Student: How does a nanobody grip a surface where greasy side chains lie among charged ones, on a mix of helix, strand and loop? Our target is a HesB/YadR/YfhF-family protein from an Actinomycetes bacterium.

Target sequence: MIELTEWAREIVTKSQAAAARFNPSARIRLARVGGEVRAELTDQPSAEDQVVPVGSVELYVESGLEGLLDVEEPHDRLVLRPLGSAPNARGH

Starting nanobody, numbered sequentially rather than by an antibody scheme: QVQLVESGGGLVQPGRSLRLSCAASGYTGSFFAAAWYRQAPGKQRELVASILSLNLTQYADSVKGRFTISRDNGKNTVYLQMNSLKPEDTAVYYCNVELGQYWGQGTQVTVSS

Folding the sequences together gives this model.
């Protein structure tokens, strides 16, 4: 089960729109790398990826991940926390 | 008012490396988006690399594996590490932030024997 905070939904949506300006086929994919969740752009997501609707776009998530996707400053980094966690305070 | 200043350009031999910097002043908070473009004489300006929120990066095919875009939000600085430089990389390099809202003045990169 993957859920997103409102902040994470906004960041994913804006990032997808910006990426599409350069490559309309680009999709955002999340995977755990070295114990952390990392985002990447790909036009060939895995057939086994979880497909998470985020408004009008689809977020691709590595199979086996679950939790609440939130945003962490300073780099607008996505973090995966236990479901039911309180959303991070949004800075600036 | 926001000002972007590129630096780190120069004349280098093929195969060498340069690191470009783009420092912003008058801008508060983190950039949502930043990019490097380049323009060679007689050619159109072309995208080299971009970095978005979530550290999502995109590169022109001609520079993939050789160039790396990055940023330092503590100083609102964007970098372009250019390895294995080729004569075809010769151009004026421009940074922009916020999807073209702010542009720098450019820094010359010349790769020649």
């Amino acid at each position: 089960m993957i859920e997103l905070t409102e902040w994470a939904r906004e960041i994913v949506t804006k990032s997808q729109a910006a990426a599409a300006r350069f490559n309309p086929s680009a999709r955002i994919r999340l995977a755990r790398v070295g114990g952390e969740v990392r985002a990447e752009l790909t036009d060939q997501p895995s057939a086994e990826d979880q497909v998470v609707p985020v408004g009008s776009v689809e977020l691709y998530v590595e199979s086996g991940l679950e939790g609440l996707l939130d945003v962490e400053e300073p780099h607008d980094r996505l973090v995966l926390r236990p479901l039911g966690s309180a959303p991070n305070a949004r800075g600036h | 008012q926001v000002q972007l200043v590129e630096s780190g350009g120069g004349l280098v031999q093929p195969g060498r490396s340069l690191r470009l910097s783009c420092a912003a002043s008058g801008y508060t908070g983190s950039f949502f988006a930043a990019a490097w473009y380049r323009q060679a004489p007689g050619k159109q300006r072309e995208l080299v690399a971009s970095i978005l929120s979530l550290n999502l990066t995109q590169y022109a095919d001609s520079v993939k594996g050789r160039f790396t875009i990055s940023r330092d939000n503590g100083k609102n600085t964007v970098y372009l590490q250019m390895n294995s430089l080729k004569p075809e990389d010769t151009a004026v390099y421009y940074c922009n932030v916020e999807l073209g809202q702010y542009w720098g003045q450019g820094t010359q990169v010349t790769v020649s024997s």

Tutor: It has to cover nonpolar surface without stranding polar groups away from water. Here the nanobody's CDR2 loop makes most of the contacts. Every structure and binding effect we discuss is a computational prediction, not a measurement.

Student: Each round mutates the best design so far. Tell me whether F32M, in CDR1, affects binding.

Tutor: It seems to: predicted binding weakens. The binder's Phe32 lies against Lys14, Ser15 and Ala18 on the target's helix, while the slimmer methionine keeps only Lys14. The hydrogen bond from binder Ser53 to target Asp76 also goes.

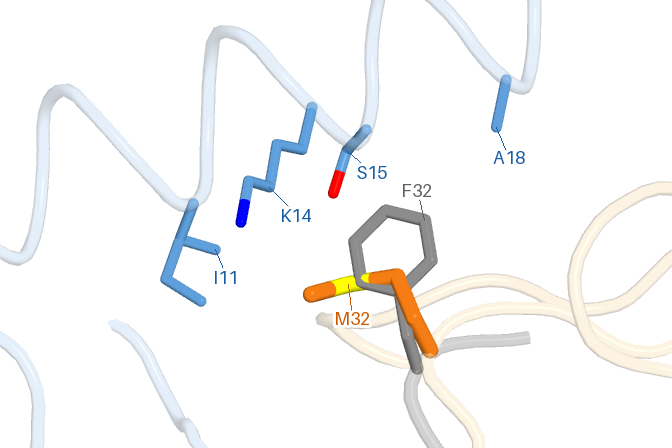
F32M near target Ile11, Lys14, Ser15 and Ala18, with the old side chain gray, the new one orange and target residues blue. Each close-up shows one of several predicted models, with close polar atoms joined by dashes; the text goes by what most predictions agree on, which may be fewer bonds.

Student: Does L56M, in CDR2, cost us anything?

Tutor: Yes, some predicted binding is lost. Both side chains touch the target's strand residues Ile28, Ala39, Glu40 and Leu41, so the contacts don't explain it. Perhaps flexible methionine fits less snugly than branched leucine.

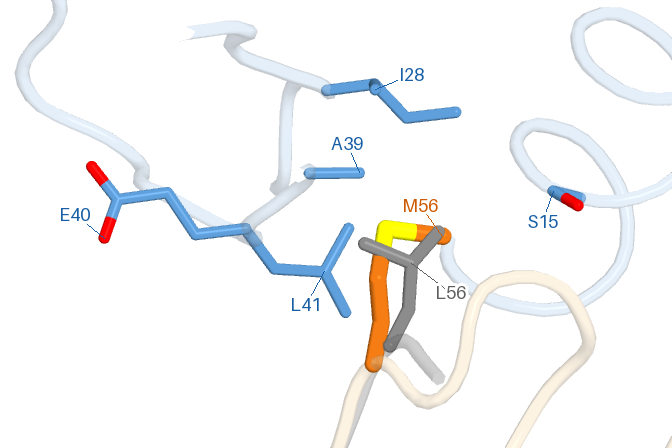
L56M beside target Ile28, Ala39, Glu40 and Leu41.

Student: Does L56N sacrifice binding strength?

Tutor: Yes, a great deal in the prediction, and no reliable binding arrangement emerges. Asparagine is about leucine's size, but its polar amide probably suits this largely nonpolar patch poorly.

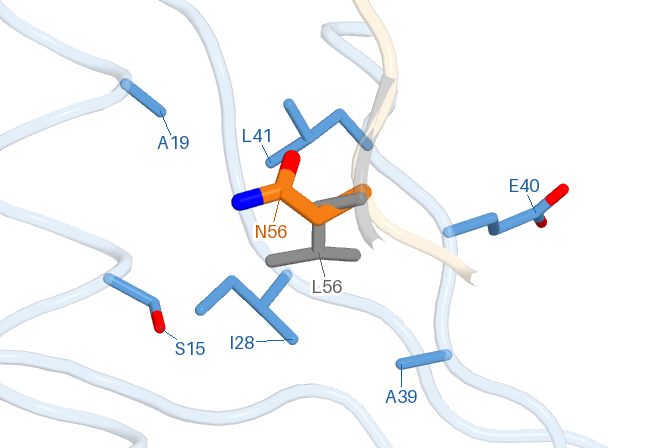
L56N laid onto the earlier design's pose, near target Ile28, Ala39 and Leu41.

Student: How's binding affected by S53Y with Q58M, both in CDR2?

Tutor: Negatively, by prediction. Tyrosine trades the hydrogen bond with target Asp76 for contact with Ile11. Methionine still touches target Phe22 and Leu41, but lacks glutamine's hydrogen bond to the Ala19 backbone. This round cannot separate the two effects.

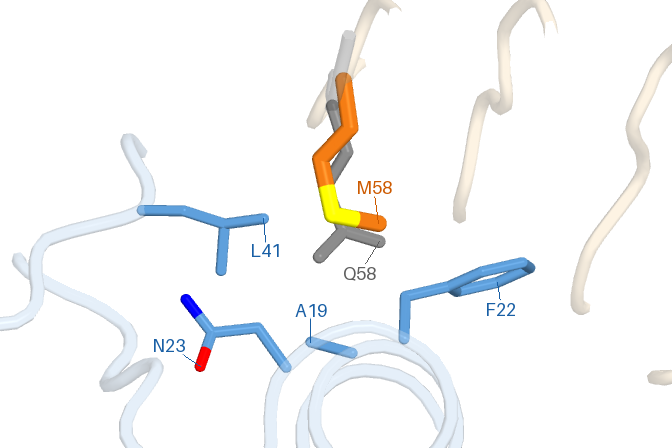
Q58M near target Ala19, Phe22, Asn23 and Leu41.

Student: Does S50F, also in CDR2, retain, exceed or fall short of the starting design's binding?

Tutor: It is predicted to exceed it. Serine only grazes target Phe22, whereas phenylalanine rests against both Phe22 and Leu41. The binder's Ala35 and Leu99 now meet Phe22 too, and its Gln58 hydrogen-bonds to target Asn23. Completing this hydrophobic cluster seems to outweigh losing Ser53's bond to target Asp76. We carry S50F forward.

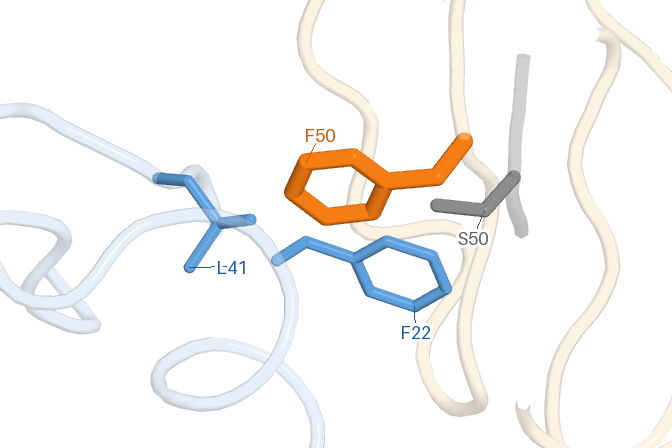
S50F beside target Phe22 and Leu41.

Student: In which direction do F50K and L54H together push binding?

Tutor: Steeply downward in the prediction, with no dependable placement. Lysine brings a charge to the new cluster, while histidine replaces a CDR2 leucine touching target Ile11, Ala39, Arg77 and Leu78. Either could disrupt nonpolar packing.

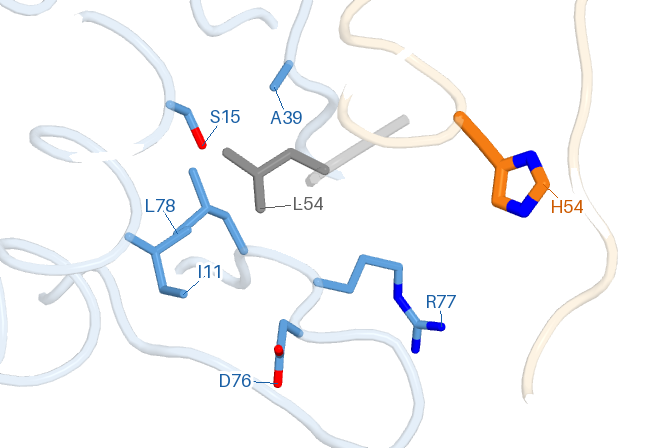
L54H laid onto the earlier design's pose, near target Ile11, Ala39, Arg77 and Leu78.

Student: Tell me whether S53Y alone affects binding.

Tutor: It doesn't appear to; predicted binding is about level. Serine now only brushes target Ile11, Ser15 and Asp76, and tyrosine's contact with Ile11 brings no clear gain. Ser53 stays. This hints that Q58M caused the earlier paired loss, though the background differed.

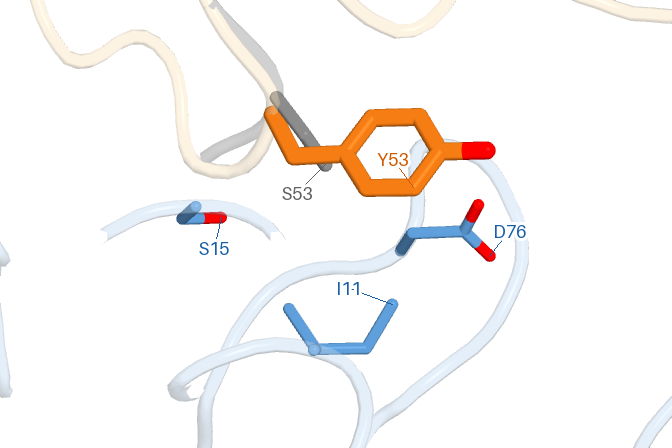
S53Y near target Ile11, Ser15 and Asp76.

Student: Does A35L, in CDR1, plus F50W cost us anything?

Tutor: Yes, much of the predicted binding. Both larger residues still touch target Phe22, and tryptophan keeps Leu41 and adds Ala19, but binder Gln58 loses its bond to target Asn23. Enlarging two neighbours at once may overcrowd the cluster.

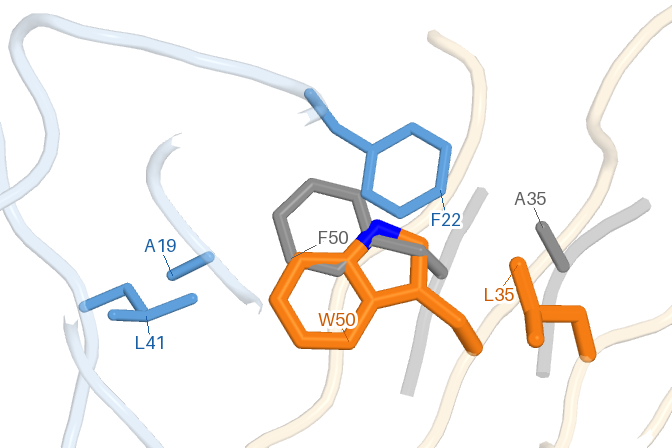
F50W and A35L around target Ala19, Phe22 and Leu41.

Student: Does L56P sacrifice binding strength?

Tutor: Yes, predicted strength falls sharply, and no convincing complex forms. Proline lacks leucine's reach toward the target's strands, and its ring constrains the backbone, possibly distorting CDR2.

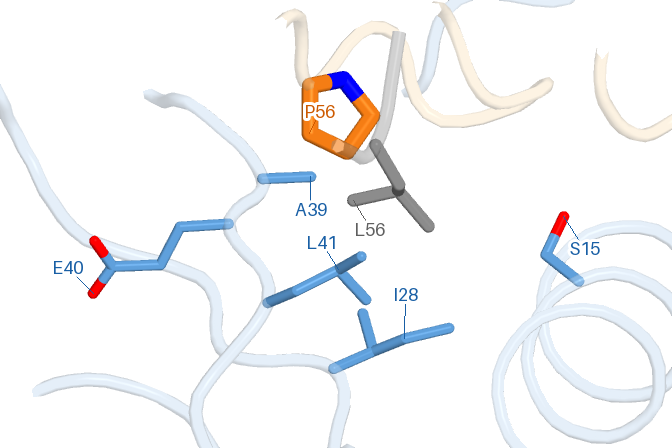
L56P near target Ile28, Ala39, Glu40 and Leu41.

Student: How's binding affected by L52F, in CDR2?

Tutor: Very negatively, as modelled. Leucine nestles against target Ala18, Ala19 and Phe22; phenylalanine instead meets Ser15, Ala19 and Leu41. Binder Ala35 loses target Phe22, binder Phe50 loses Leu41, and binder Gln58 loses its Asn23 bond. New hydrogen bonds to target His75 and Asp76 don't compensate. The ring probably unsettles a close fit.

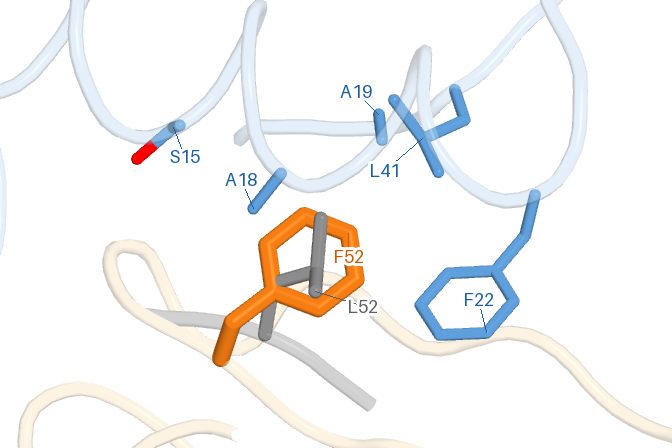
L52F among target Ser15, Ala18, Ala19, Phe22 and Leu41.

Student: Does L52M with L56I retain, exceed or fall short of the best design so far?

Tutor: Its predicted binding falls far short. Methionine swaps leucine's three helix contacts for target Ser15 alone, and isoleucine loses target Glu40. The same three neighbouring contacts vanish as with L52F. Both swaps stay hydrophobic, so shape seems to matter, though neither can be singled out.

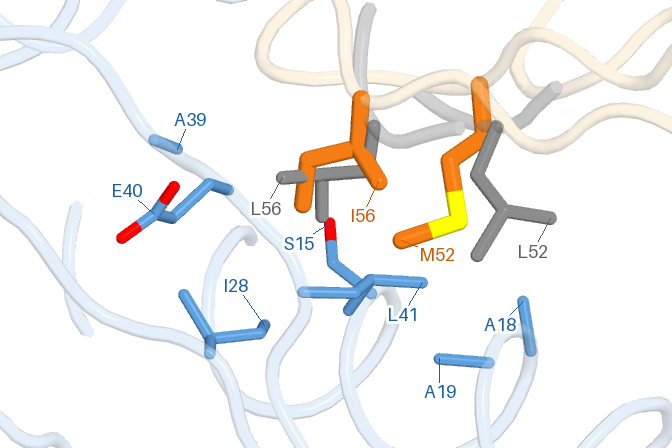
L56I and L52M near target Ser15, Ala18, Ala19, Ile28, Glu40 and Leu41.

Student: In which direction does L56F push binding?

Tutor: Far downward, by prediction. Phenylalanine touches the same four target residues as leucine, yet the binder's Ala35, Phe50 and Gln58 again each lose a contact. The extra bulk may lever these neighbours out of place.

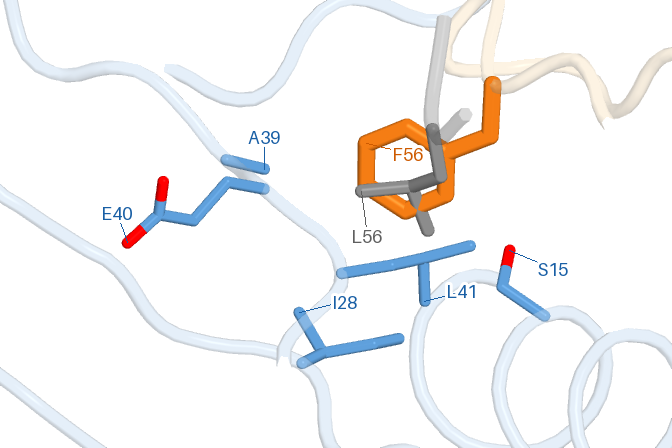
L56F beside target Ile28, Ala39, Glu40 and Leu41.

Student: Tell me whether L56V affects binding.

Tutor: It seems to: predicted binding weakens greatly, leaving no trustworthy arrangement. Valine is a carbon shorter and branches next to the backbone, so it may not fill the space leucine occupies against the target's strands.

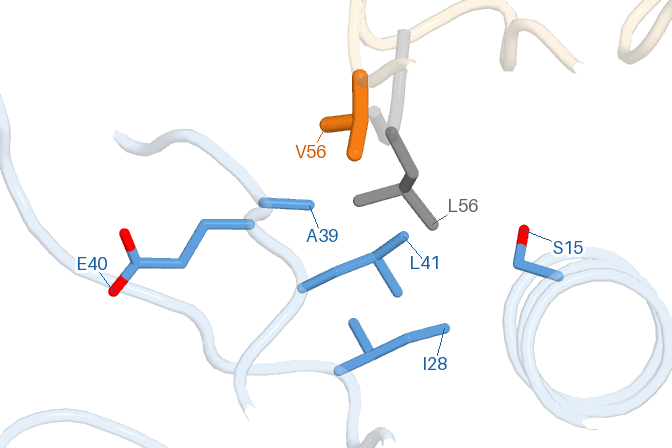
L56V near target Ile28, Ala39, Glu40 and Leu41.

Student: Does Q58K cost us anything?

Tutor: Yes, predicted binding drops. Glutamine hydrogen-bonds to the target's loop residues Asn23 and Asp43 and touches Leu41. Lysine might seem a natural partner for Asp43, but forms no salt bridge and only skims Asn23 and Leu41. Binder Ala35 and Leu99 also leave target Phe22.

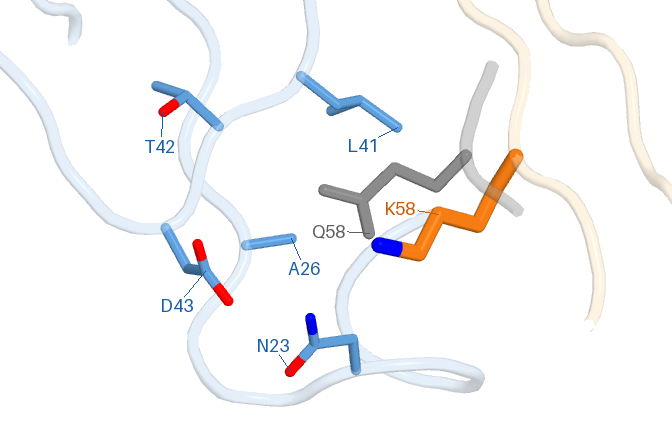
Q58K near target Asn23, Leu41 and Asp43.

Student: Does L56Y with L99Y, in CDR3, sacrifice binding strength?

Tutor: Yes, heavily in the prediction, and no docking arrangement is credible. Binder Leu99 touches target Ala18 and Phe22, so both mutations put bulky, polar-tipped rings at nonpolar contacts. Given L56F, position 56 could explain it, leaving L99Y's own effect unknown.

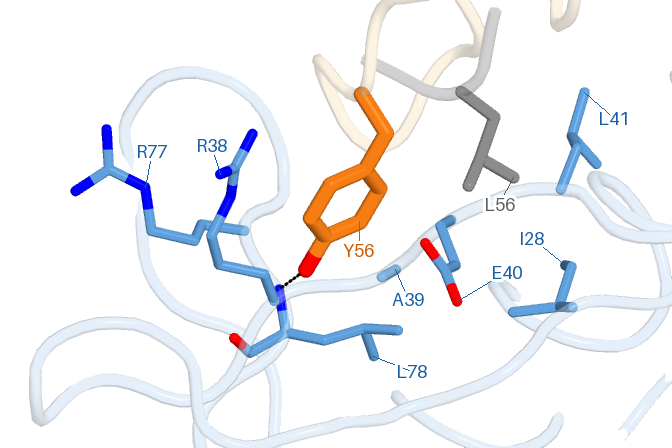
L56Y near target Ile28, Ala39, Leu41 and Leu78.

Student: How's binding affected by A33T, in CDR1, with F50S?

Tutor: Very negatively, in the model, and the binder shifts position. Threonine gains only a glancing touch on target Ala18, where alanine has no steady contact. Serine gives up target Phe22 and Leu41, and the neighbouring gains from S50F disappear. That reversal probably contributes, though A33T may too.

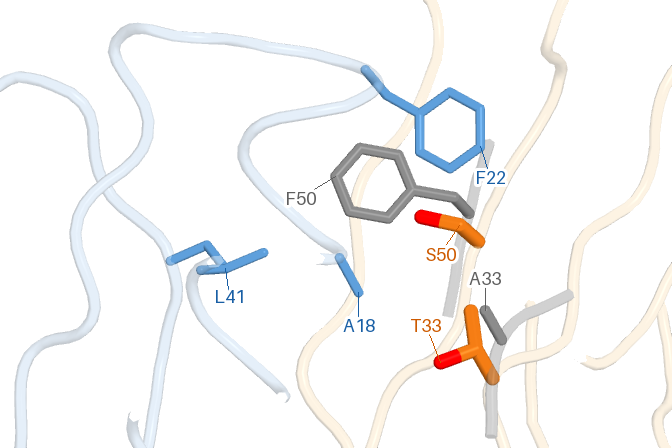
F50S and A33T near target Ala18, Phe22 and Leu41.

Student: Does S53R retain, exceed or fall short of the best design so far?

Tutor: It exceeds it in predicted binding. Where serine hardly reaches target Asp76, arginine lies against it and forms a salt bridge. Binder Leu54 adds a backbone hydrogen bond to Asp76. Since tyrosine brings no gain here, charge pairing is a likelier reason than bulk. We keep S53R alongside S50F.

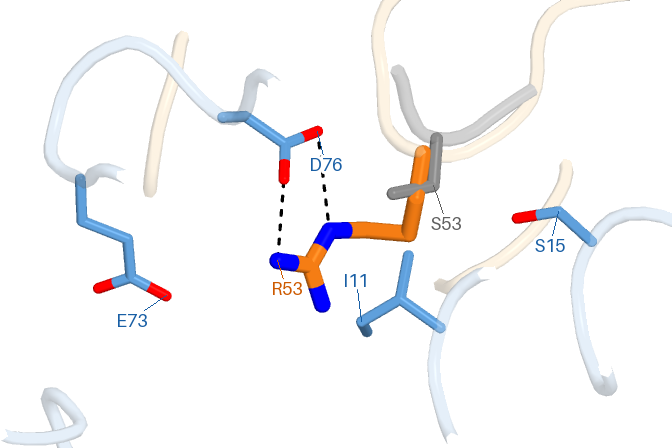
S53R near target Ile11, Ser15, Glu73 and Asp76.

Student: In which direction does Q58W push binding?

Tutor: Downward, by prediction. Tryptophan makes no steady contact, forfeiting glutamine's hold on target Asn23, Asp43 and Leu41. As with lysine and methionine, the missing feature may be a compact amide that both donates and accepts hydrogen bonds.

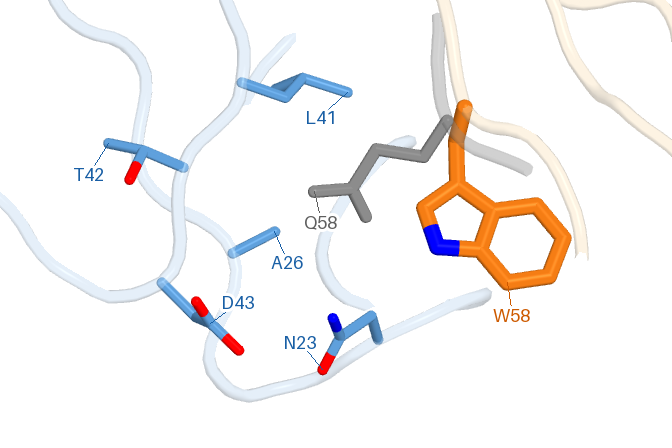
Q58W near target Asn23, Leu41 and Asp43.

Student: Tell me whether F32M with Q101K, in CDR3, affects binding.

Tutor: It seems to: predicted binding improves, and both are kept. The contacts don't explain why. Methionine again holds only target Lys14, dropping Ser15 and Ala18, and neither glutamine nor lysine at binder position 101 steadily touches the target. F32M alone fares worse in the starting design, but the background has changed, so neither mutation can take the credit.

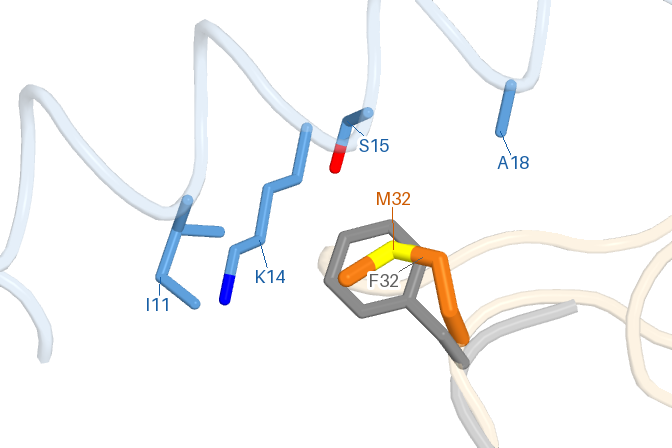
F32M near target Ile11, Lys14, Ser15 and Ala18.

Student: Which design comes out best overall?

Tutor: That one, carrying F32M, S50F, S53R and Q101K. It is predicted to bind far better than the start, with a confidently modelled interface.

Final sequence: QVQLVESGGGLVQPGRSLRLSCAASGYTGSFMAAAWYRQAPGKQRELVAFILRLNLTQYADSVKGRFTISRDNGKNTVYLQMNSLKPEDTAVYYCNVELGKYWGQGTQVTVSS

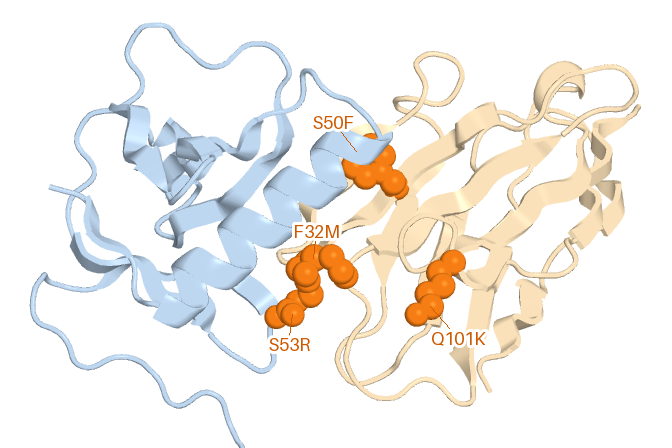
The final complex, with the target pale blue, the binder pale orange and side chains that differ from the start as orange spheres.

Student: So what does this target want from a binder?

Tutor: The predictions favor a closely fitted hydrophobic core around target Phe22 and Leu41, with phenylalanine at binder position 50, supported by Ala35, Leu47, Leu52 and Leu99. They strongly favor leucine at 56, against target Ile28, Ala39 and Leu41. Binder Leu54 covers target Ile11 and Leu78, though it is never changed alone.

At the edges, they favor matched polar partners: arginine at 53 for target Asp76, and glutamine at 58 for target Asn23 and Asp43. Met32 and Lys101 are supported only as a pair.

They argue against extra bulk in the core, polar or charged groups there, and even similar-looking replacements for Leu56. On this surface, fit appears to matter more than simply adding greasy contact.